# Nanobody designs against ribosomal protein uL23

A phenylalanine on one of the target's helices marked this site, with a short strand and the chain's C-terminal tail nearby. The target was large ribosomal subunit protein uL23 from Planctomycetota, and the binder was a nanobody. All structures and binding effects described here came from computation rather than experiment.

Target sequence: MTNLDRFYSIIRKPVLSEKATYDTGGRNAYHFRVPVDANKVEIKRAVEKLFNVKVTKVNTLTKRAKPVRRGWVSGTSQAWKRAMVTIAQGQTIEIL

Starting nanobody: EVQLVESGGGLVQAGGSLRLSCVASGIDIEDYPLAWYRQPPGNERDWVATILYSAINRADSVKGRFTVSRDNAKNTLYLQMNSLEPEDTATYYCWDFYNDIWGQGTLVTVSS

Folding the sequences together gives this model.
Amino acid sequence: MTNLDRFYSIIRKPVLSEKATYDTGGRNAYHFRVPVDANKVEIKRAVEKLFNVKVTKVNTLTKRAKPVRRGWVSGTSQAWKRAMVTIAQGQTIEIL
Amino acid sequence: EVQLVESGGGLVQAGGSLRLSCVASGIDIEDYPLAWYRQPPGNERDWVATILYSAINRADSVKGRFTVSRDNAKNTLYLQMNSLEPEDTATYYCWDFYNDIWGQGTLVTVSS
């Protein structure tokens, strides 16, 4: 049952950056924050259901928790994963 | 206690327009992936459109005719439906993907 709660919360905020913009225009790929322990299959299924697209490729980059730059090192809330999700040719997600 | 309430449905002639509203409570709609689905009479729910922050996707069958938008101050999601066809006849629902919460639906009937 926890898998259903996890499924609904896998796809987080879109990542908007110069690189994300280039990827959208050049690769039909979209960037999202996801939980650090999300795997590519889970990410693919969540994006397909949320946006009703066919995902052809998922690339991930794990951003490990960093020590807090204010001088404490036990920050655990900063771990996250960046997913680059490539969708089928002919499909798009509009970025406003 | 998240709640979604749809409104704006009705009877319209083919070629006409309607704007549906989905008023949310218990969430700030800016931060949540929200979707429009529709259920034609006697059929399963079909996806219409999704919005998450600045990312939007719409079904091919409604591209160019339907526009999704939101008003964060009113916590309301909109579906502007133009050039309506009889095939658009359905009960329209909004859906909160994160909480898996549906509204009650609003009926749209498009006559020939």

Residues were numbered sequentially along each chain, not by an antibody scheme. In the starting model, the binder's CDR2 lay against target Phe51, Pro14 and the tail, while CDR3 covered target Tyr8 and its surroundings. Every change was in the binder, and each mutant was compared with the parent, meaning the best design up to that point.

Mutant 1. Phe97Ile changed a CDR3 residue that rested on target Phe7, Tyr8, Lys49 and Leu50. The prediction flagged it as a possible no-op for affinity, and the parent stayed. Isoleucine reached only Tyr8 and Leu50, and binder Tyr98 lost its hold on target Ile11. A smaller hydrophobic residue apparently covered enough of the patch.

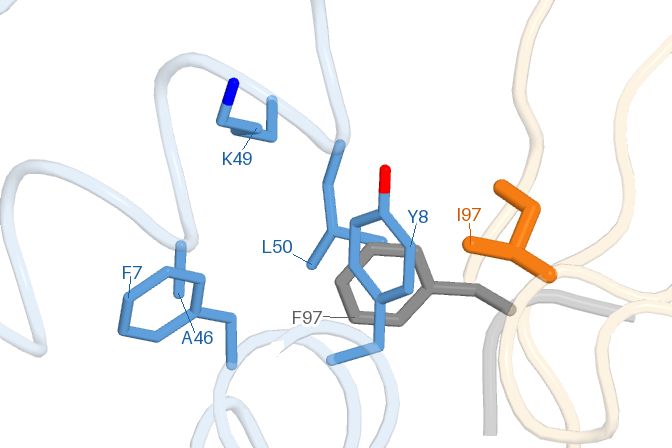
Phe97Ile beside target Phe7, Tyr8, Lys49 and Leu50, with the old side chain gray, the new one orange and target residues blue. Each close-up shows one of several predicted models, with close polar atoms joined by dashes; the discussion ignores those that don't recur across predictions.

Mutant 2. Tyr53Glu replaced a CDR2 ring lying against target Lys13 and Pro14. It was expected to leave affinity about intact and was not kept. Glutamate touched the same residues without forming a salt bridge to the lysine, suggesting that the ring was dispensable.

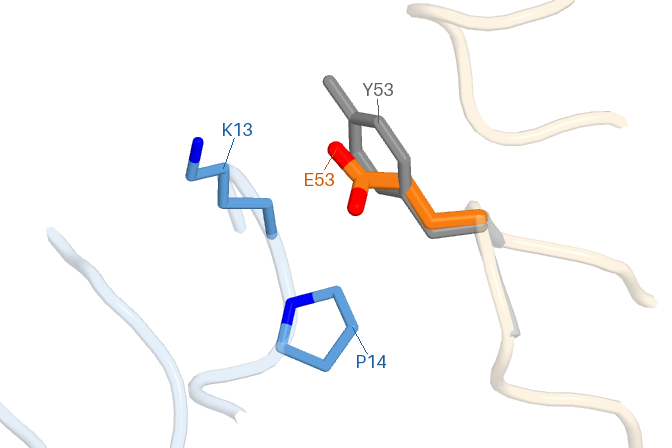
Tyr53Glu with target Lys13 and Pro14.

Mutant 3. Thr50Glu altered a CDR2 residue that hydrogen-bonded to the backbone of target Leu50 and packed against Leu50 and Phe51. Predicted binding dropped sharply, and the change was rejected. The mutant could not be placed reliably on the target. A longer, charged side chain probably fitted poorly against this hydrophobic helix end.

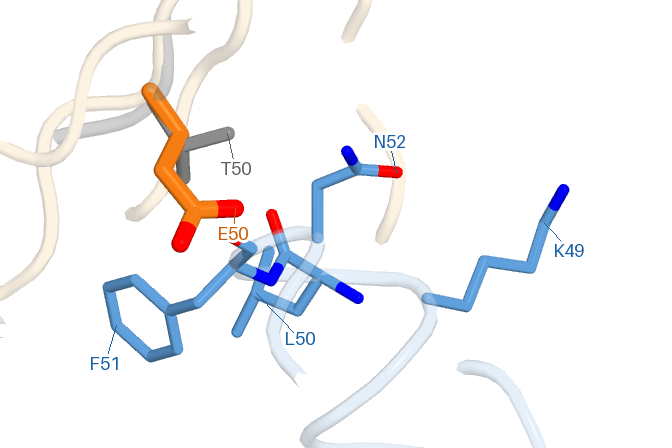
Thr50Glu laid onto the parent's pose, near target Lys49, Leu50, Phe51 and Asn52.

Mutant 4. Tyr98Arg changed a CDR3 residue that touched target Ser9 and Ile11 and hydrogen-bonded to the Ile11 backbone. The target was predicted to find this mutant a tighter partner, and it became the parent. Arginine kept the backbone bond without the ring's packing. Its guanidinium group may have suited exposed backbone carbonyls better, although the contacts showed no obvious gain.

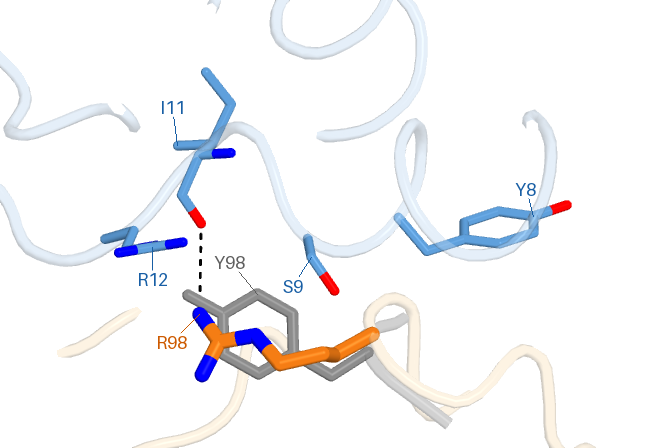
Tyr98Arg with target Tyr8, Ser9, Ile11 and Arg12.

Mutant 5. Ser54Gly removed a CDR2 side chain that touched target Leu96, at a position also joined to Leu96 by a backbone-to-backbone hydrogen bond. Bearing this change, the binder was modelled to bind more strongly, so it was carried forward. The backbone bond remained and nothing new appeared. Glycine may have eased the local loop geometry, but the contacts did not explain the improvement.

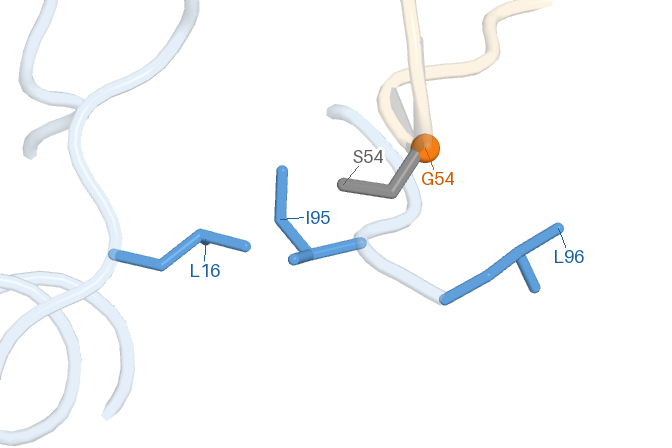
Ser54Gly with target Leu16, Ile95 and Leu96.

Mutant 6. Leu52Arg put a charge where CDR2 packed against target Pro14 and Phe51. It was flagged for a large predicted loss of affinity and discarded. No dependable binding arrangement emerged. Arginine was probably a poor match for this nonpolar spot, especially with target Arg12 and Lys13 close by.

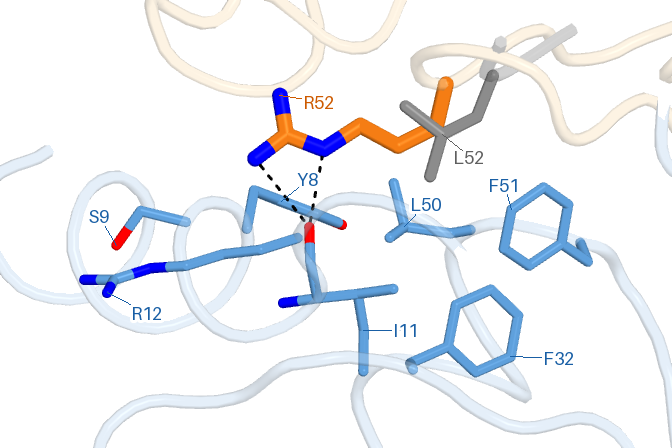
Leu52Arg with target Ile11, Arg12, Phe32, Leu50 and Phe51.

Mutant 7. Leu52Phe, Ala55Leu and Ile56Leu came together in CDR2. Leu52 had touched target Pro14 and Phe51, Ala55 only Phe51, and Ile56 had packed on target Leu96 while pairing backbones with Glu94. The set was expected to raise affinity greatly and became the parent. Phe52 extended to target Arg12 and Lys13, Leu55 nestled among target Pro14, Phe32, Phe51 and Ile93, and Leu56 added packing on Glu94. Binder Arg98 also gained a bond to the target's Arg12 backbone. Fuller hydrophobic packing was the likely cause, though no single change could be credited.

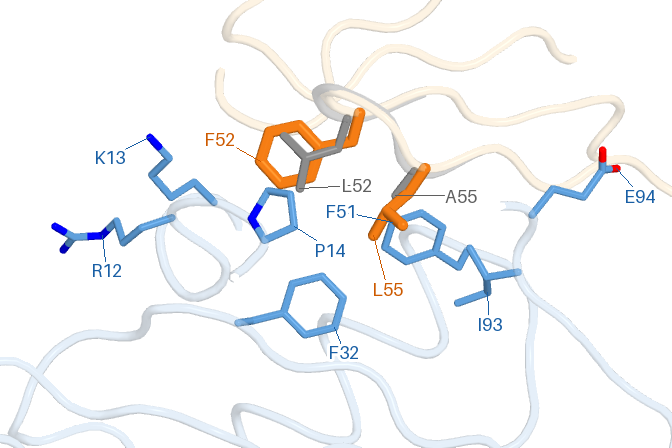
Leu52Phe and Ala55Leu with target Arg12, Lys13, Pro14, Phe32, Phe51 and Ile93.

Mutant 8. Thr50Ala, Phe52Tyr and Tyr53Arg changed the threonine bonded to target Leu50, the ring spanning target Arg12 to Pro14 and Phe51, and the ring beside Lys13 and Pro14. Computed binding fell, and the parent stayed. Ala50 lost the hydrogen bond, Tyr52 left Phe51 and bonded to the Arg12 backbone, and Arg53 touched only Pro14. These losses may have outweighed the new contacts, but their effects could not be separated.

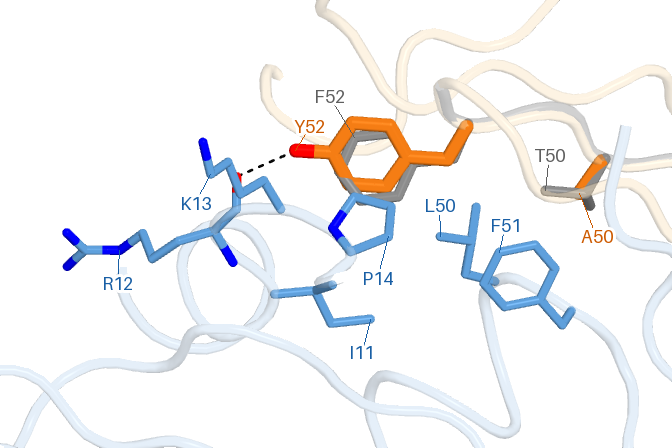
Phe52Tyr and Thr50Ala with target Ile11, Arg12, Pro14, Leu50 and Phe51.

Mutant 9. Arg98Lys exchanged the CDR3 residue bonded to the backbones of target Ile11 and Arg12. The target was expected to find this a looser partner, so arginine was retained. Lysine only grazed target Tyr8, Ile11 and Arg12. Positive charge alone seemed insufficient without arginine's reach and broad hydrogen-bonding head.

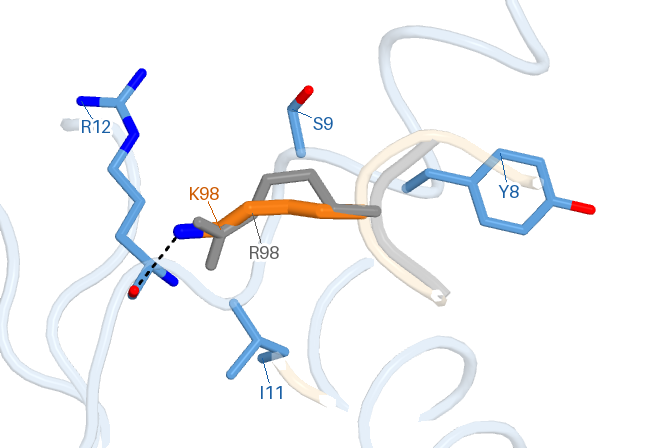
Arg98Lys with target Tyr8, Ser9, Ile11 and Arg12.

Mutant 10. Tyr53Trp, Gly54Ser and Asp100Gly were combined. Tyr53 had touched target Lys13 and Pro14, Gly54 had paired with target Leu96, and Asp100 in CDR3 had packed and hydrogen-bonded with target Tyr8. This binder was predicted to bind less strongly and was set aside. Trp53 and Ser54 preserved their positions' contacts, but Gly100 made no lasting contact and binder Trp95 lost target Lys49. Both the lost Tyr8 bond and the return to serine, disfavored in mutant 5, could have contributed.

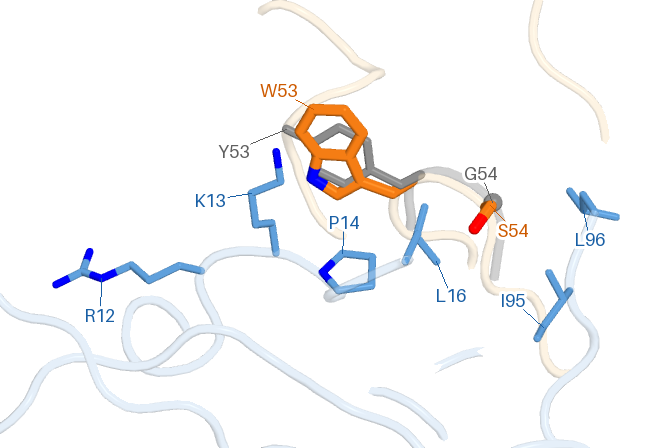
Gly54Ser and Tyr53Trp with target Lys13, Pro14, Leu16 and Leu96.

Mutant 11. Asn57Leu replaced a CDR2 residue hydrogen-bonded to the backbone of target Phe51. The prediction flagged a steep affinity loss, and the change was dropped. Leucine packed against target Phe51 and Ile93 but could not supply the bond. It probably left a backbone group at the helix end covered without a polar partner.

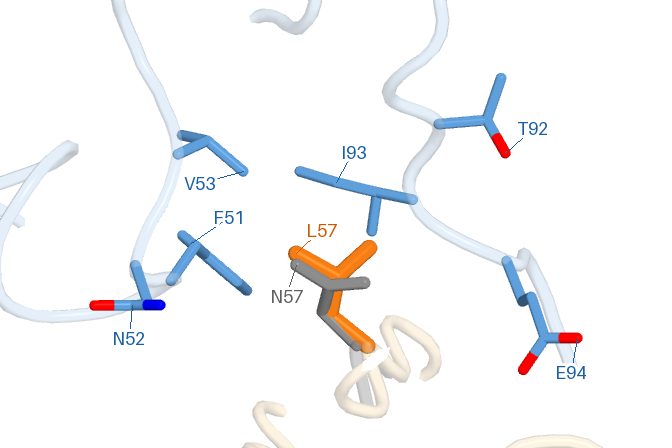
Asn57Leu with target Phe51, Asn52, Val53 and Ile93.

Mutant 12. Leu56Val shortened a CDR2 side chain lying on target Glu94 and Leu96. Affinity was expected to remain much the same, and the parent stayed. Valine gave up the Glu94 packing but kept the Leu96 contact and the backbone bond to Glu94, which apparently sufficed.

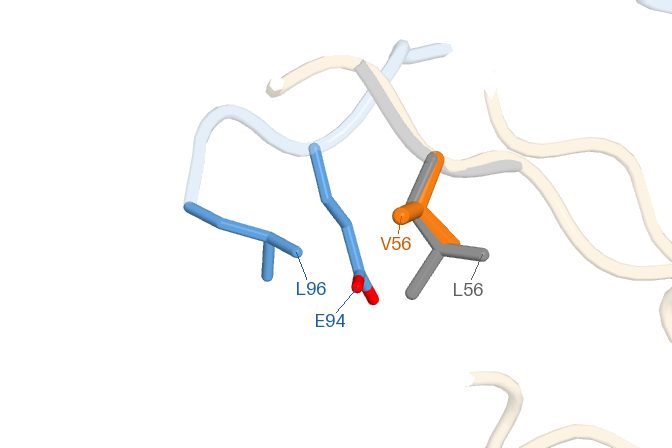
Leu56Val with target Glu94 and Leu96.

Mutant 13. Thr50Ile, Leu55Lys and Arg98Lys changed the threonine bonded to target Leu50, the leucine in the pocket by target Phe32, and the arginine bonded to target Ile11 and Arg12. Modelled binding dropped heavily, and none was kept. The binder shifted, Ile50 made no hydrogen bond, and binder Phe52 left target Arg12, Lys13 and Pro14. Lys55 bonded to the target's His31 backbone, and new salt bridges included Lys98 with target Asp5. These evidently did not compensate. Arg98Lys had been unfavorable alone, and a charge in the hydrophobic pocket may have added to the cost.

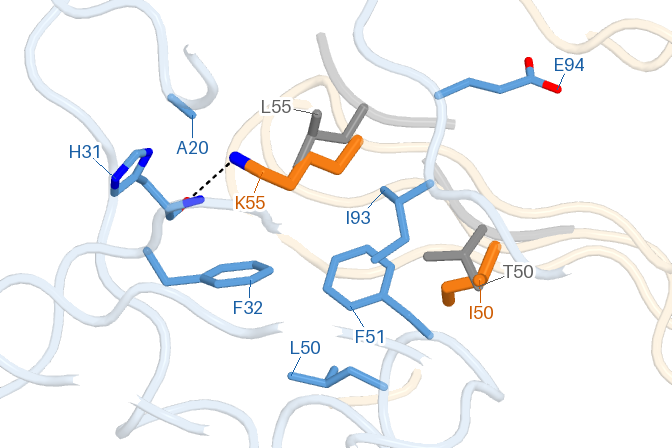
Leu55Lys and Thr50Ile with target His31, Phe32, Leu50, Phe51 and Ile93.

Mutant 14. Gly54Tyr added a ring where CDR2 had only its backbone bond to target Leu96. The target was predicted to find an essentially unchanged partner, so glycine stayed. Tyrosine kept that bond, packed on target Pro14 and Leu16, and hydrogen-bonded to the Val15 and Leu16 backbones. There was evidently room for it, and these contacts may have just offset giving up glycine's flexibility.

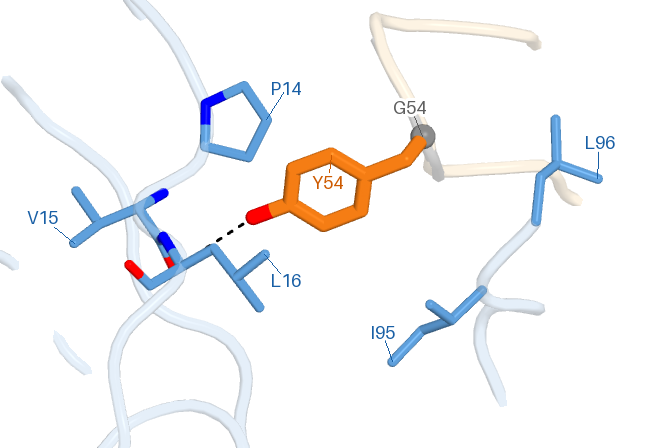
Gly54Tyr with target Pro14, Val15, Leu16 and Leu96.

Mutant 15. Leu56Phe enlarged the CDR2 side chain resting on target Glu94 and Leu96. The resulting binder was computed to bind less strongly and was not retained. The packing partners and backbone bond were unchanged, so the contacts offered no explanation. A rigid ring may have sat less comfortably on the tail than the aliphatic residues did.

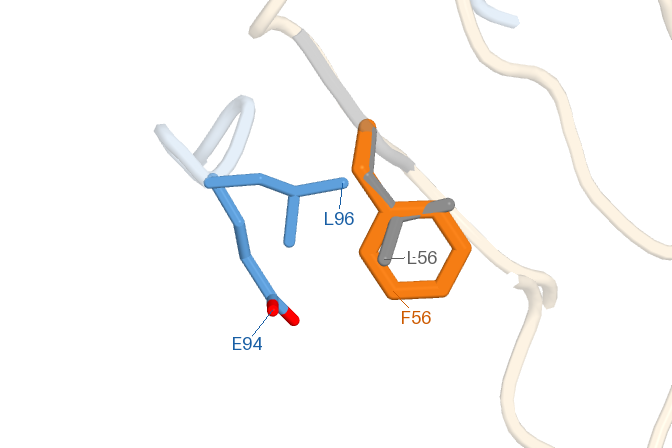
Leu56Phe with target Glu94 and Leu96.

Mutant 16. Arg98Asn shortened the CDR3 side chain that reached the backbones of target Ile11 and Arg12. It drew a flag for a predicted affinity loss, and the parent stayed. Asparagine merely brushed target Tyr8 and Ile11. Although able to donate hydrogen bonds, it was probably too short to make arginine's.

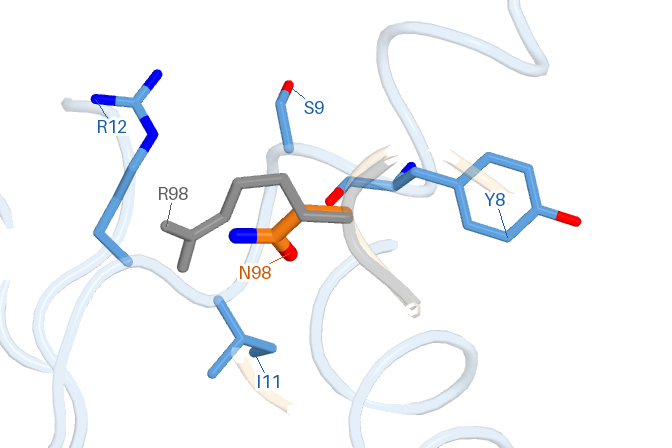
Arg98Asn with target Tyr8, Ser9, Ile11 and Arg12.

Mutant 17. Phe97Ser removed the CDR3 ring that by then contacted target Phe7, Tyr8, Ala46, Lys49 and Leu50. It was expected to lower affinity and was rejected. Serine hardly reached Tyr8 and Leu50, and binder Asp100 lost its bond to Tyr8. Given that isoleucine had been tolerated earlier, the position seemed to need hydrophobic bulk more than an aromatic ring.

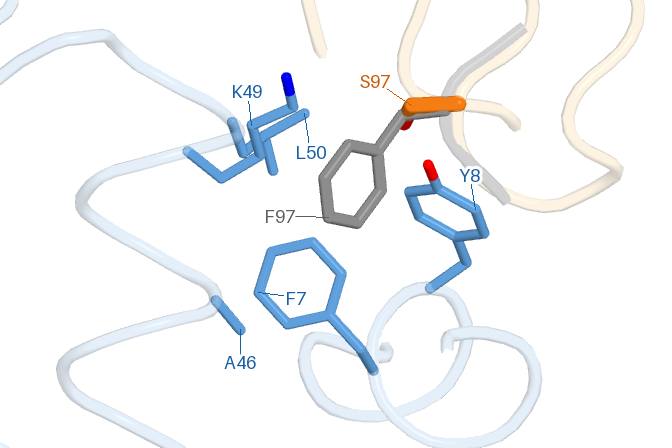
Phe97Ser with target Phe7, Tyr8, Ala46, Lys49 and Leu50.

Mutant 18. Leu55Val trimmed the CDR2 residue seated among target Pro14, Phe32, Phe51 and Ile93. Predicted binding declined, so leucine remained. Valine kept Pro14 and Phe51 and picked up target Ile95, but lost Phe32 and Ile93. It was probably too short to fill the pocket.

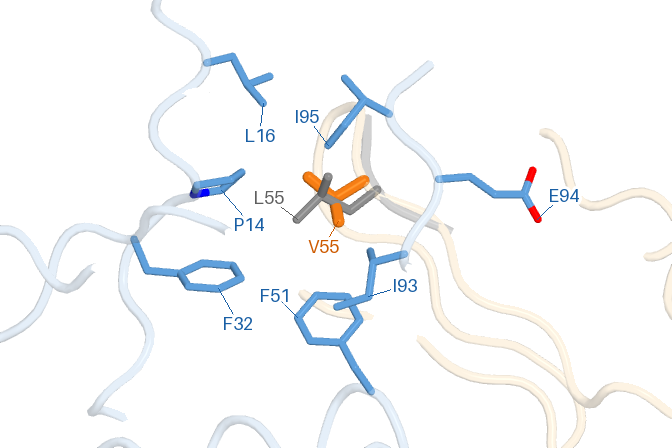
Leu55Val with target Pro14, Phe32, Phe51, Ile93 and Ile95.

Mutant 19. Phe52Lys, Gly54Leu and Phe97Leu changed the ring beside target Pro14 and Phe51, the glycine paired with target Leu96, and the ring by target Tyr8 and Leu50. The target was predicted to find this a far looser partner, and the parent stayed. The model settled on no trustworthy complex. Lys52 was the likeliest cause, since arginine there had done the same, but it was not tested alone.

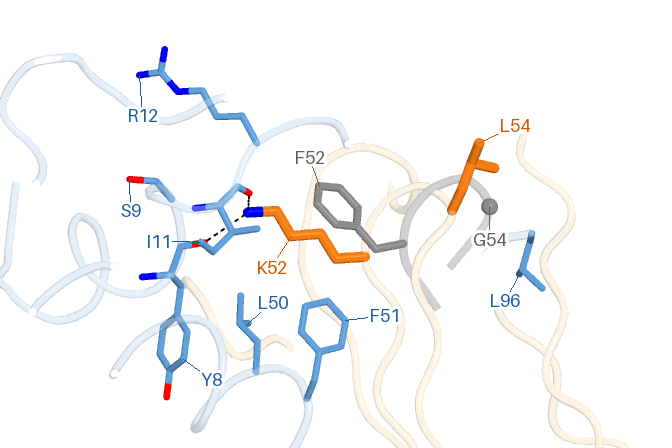
Phe52Lys and Gly54Leu with target Ile11, Arg12, Leu50, Phe51 and Leu96.

The best design overall was mutant 7, which carried Leu52Phe, Ser54Gly, Ala55Leu, Ile56Leu and Tyr98Arg. It was predicted to bind far better than the starting nanobody, and its interface was modelled with confidence.

Final nanobody: EVQLVESGGGLVQAGGSLRLSCVASGIDIEDYPLAWYRQPPGNERDWVATIFYGLLNRADSVKGRFTVSRDNAKNTLYLQMNSLEPEDTATYYCWDFRNDIWGQGTLVTVSS

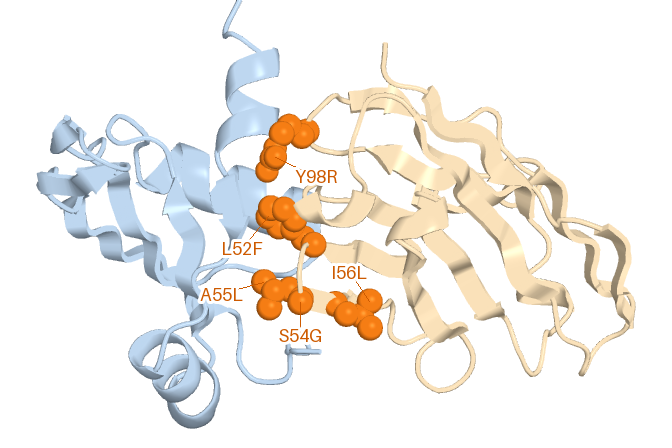
The final complex, with the target pale blue, the binder pale orange and side chains that differ from the start shown as orange spheres.

The predictions favored a hydrophobic CDR2 core around target Pro14 and Phe51, with phenylalanine at binder position 52 and a leucine at 55 long enough to reach target Phe32 and Ile93. Binder position 97 needed a sizeable hydrophobic side chain against target Tyr8 and Leu50. Around this core, they favored hydrogen bonds to the target's backbone, from binder Thr50 to Leu50, Asn57 to Phe51, and Arg98 to Ile11 and Arg12. Binder positions 54 and 56 paired with the backbone of the target's tail, and did best with glycine or tyrosine at 54 and a modest aliphatic residue at 56. Position 53 tolerated glutamate as well as tyrosine. The changes to avoid were a charge at 50 or 52 and probably 55, a hydrophobic replacement for Asn57, a ring at 56, a small polar residue at 97, and lysine or asparagine at 98.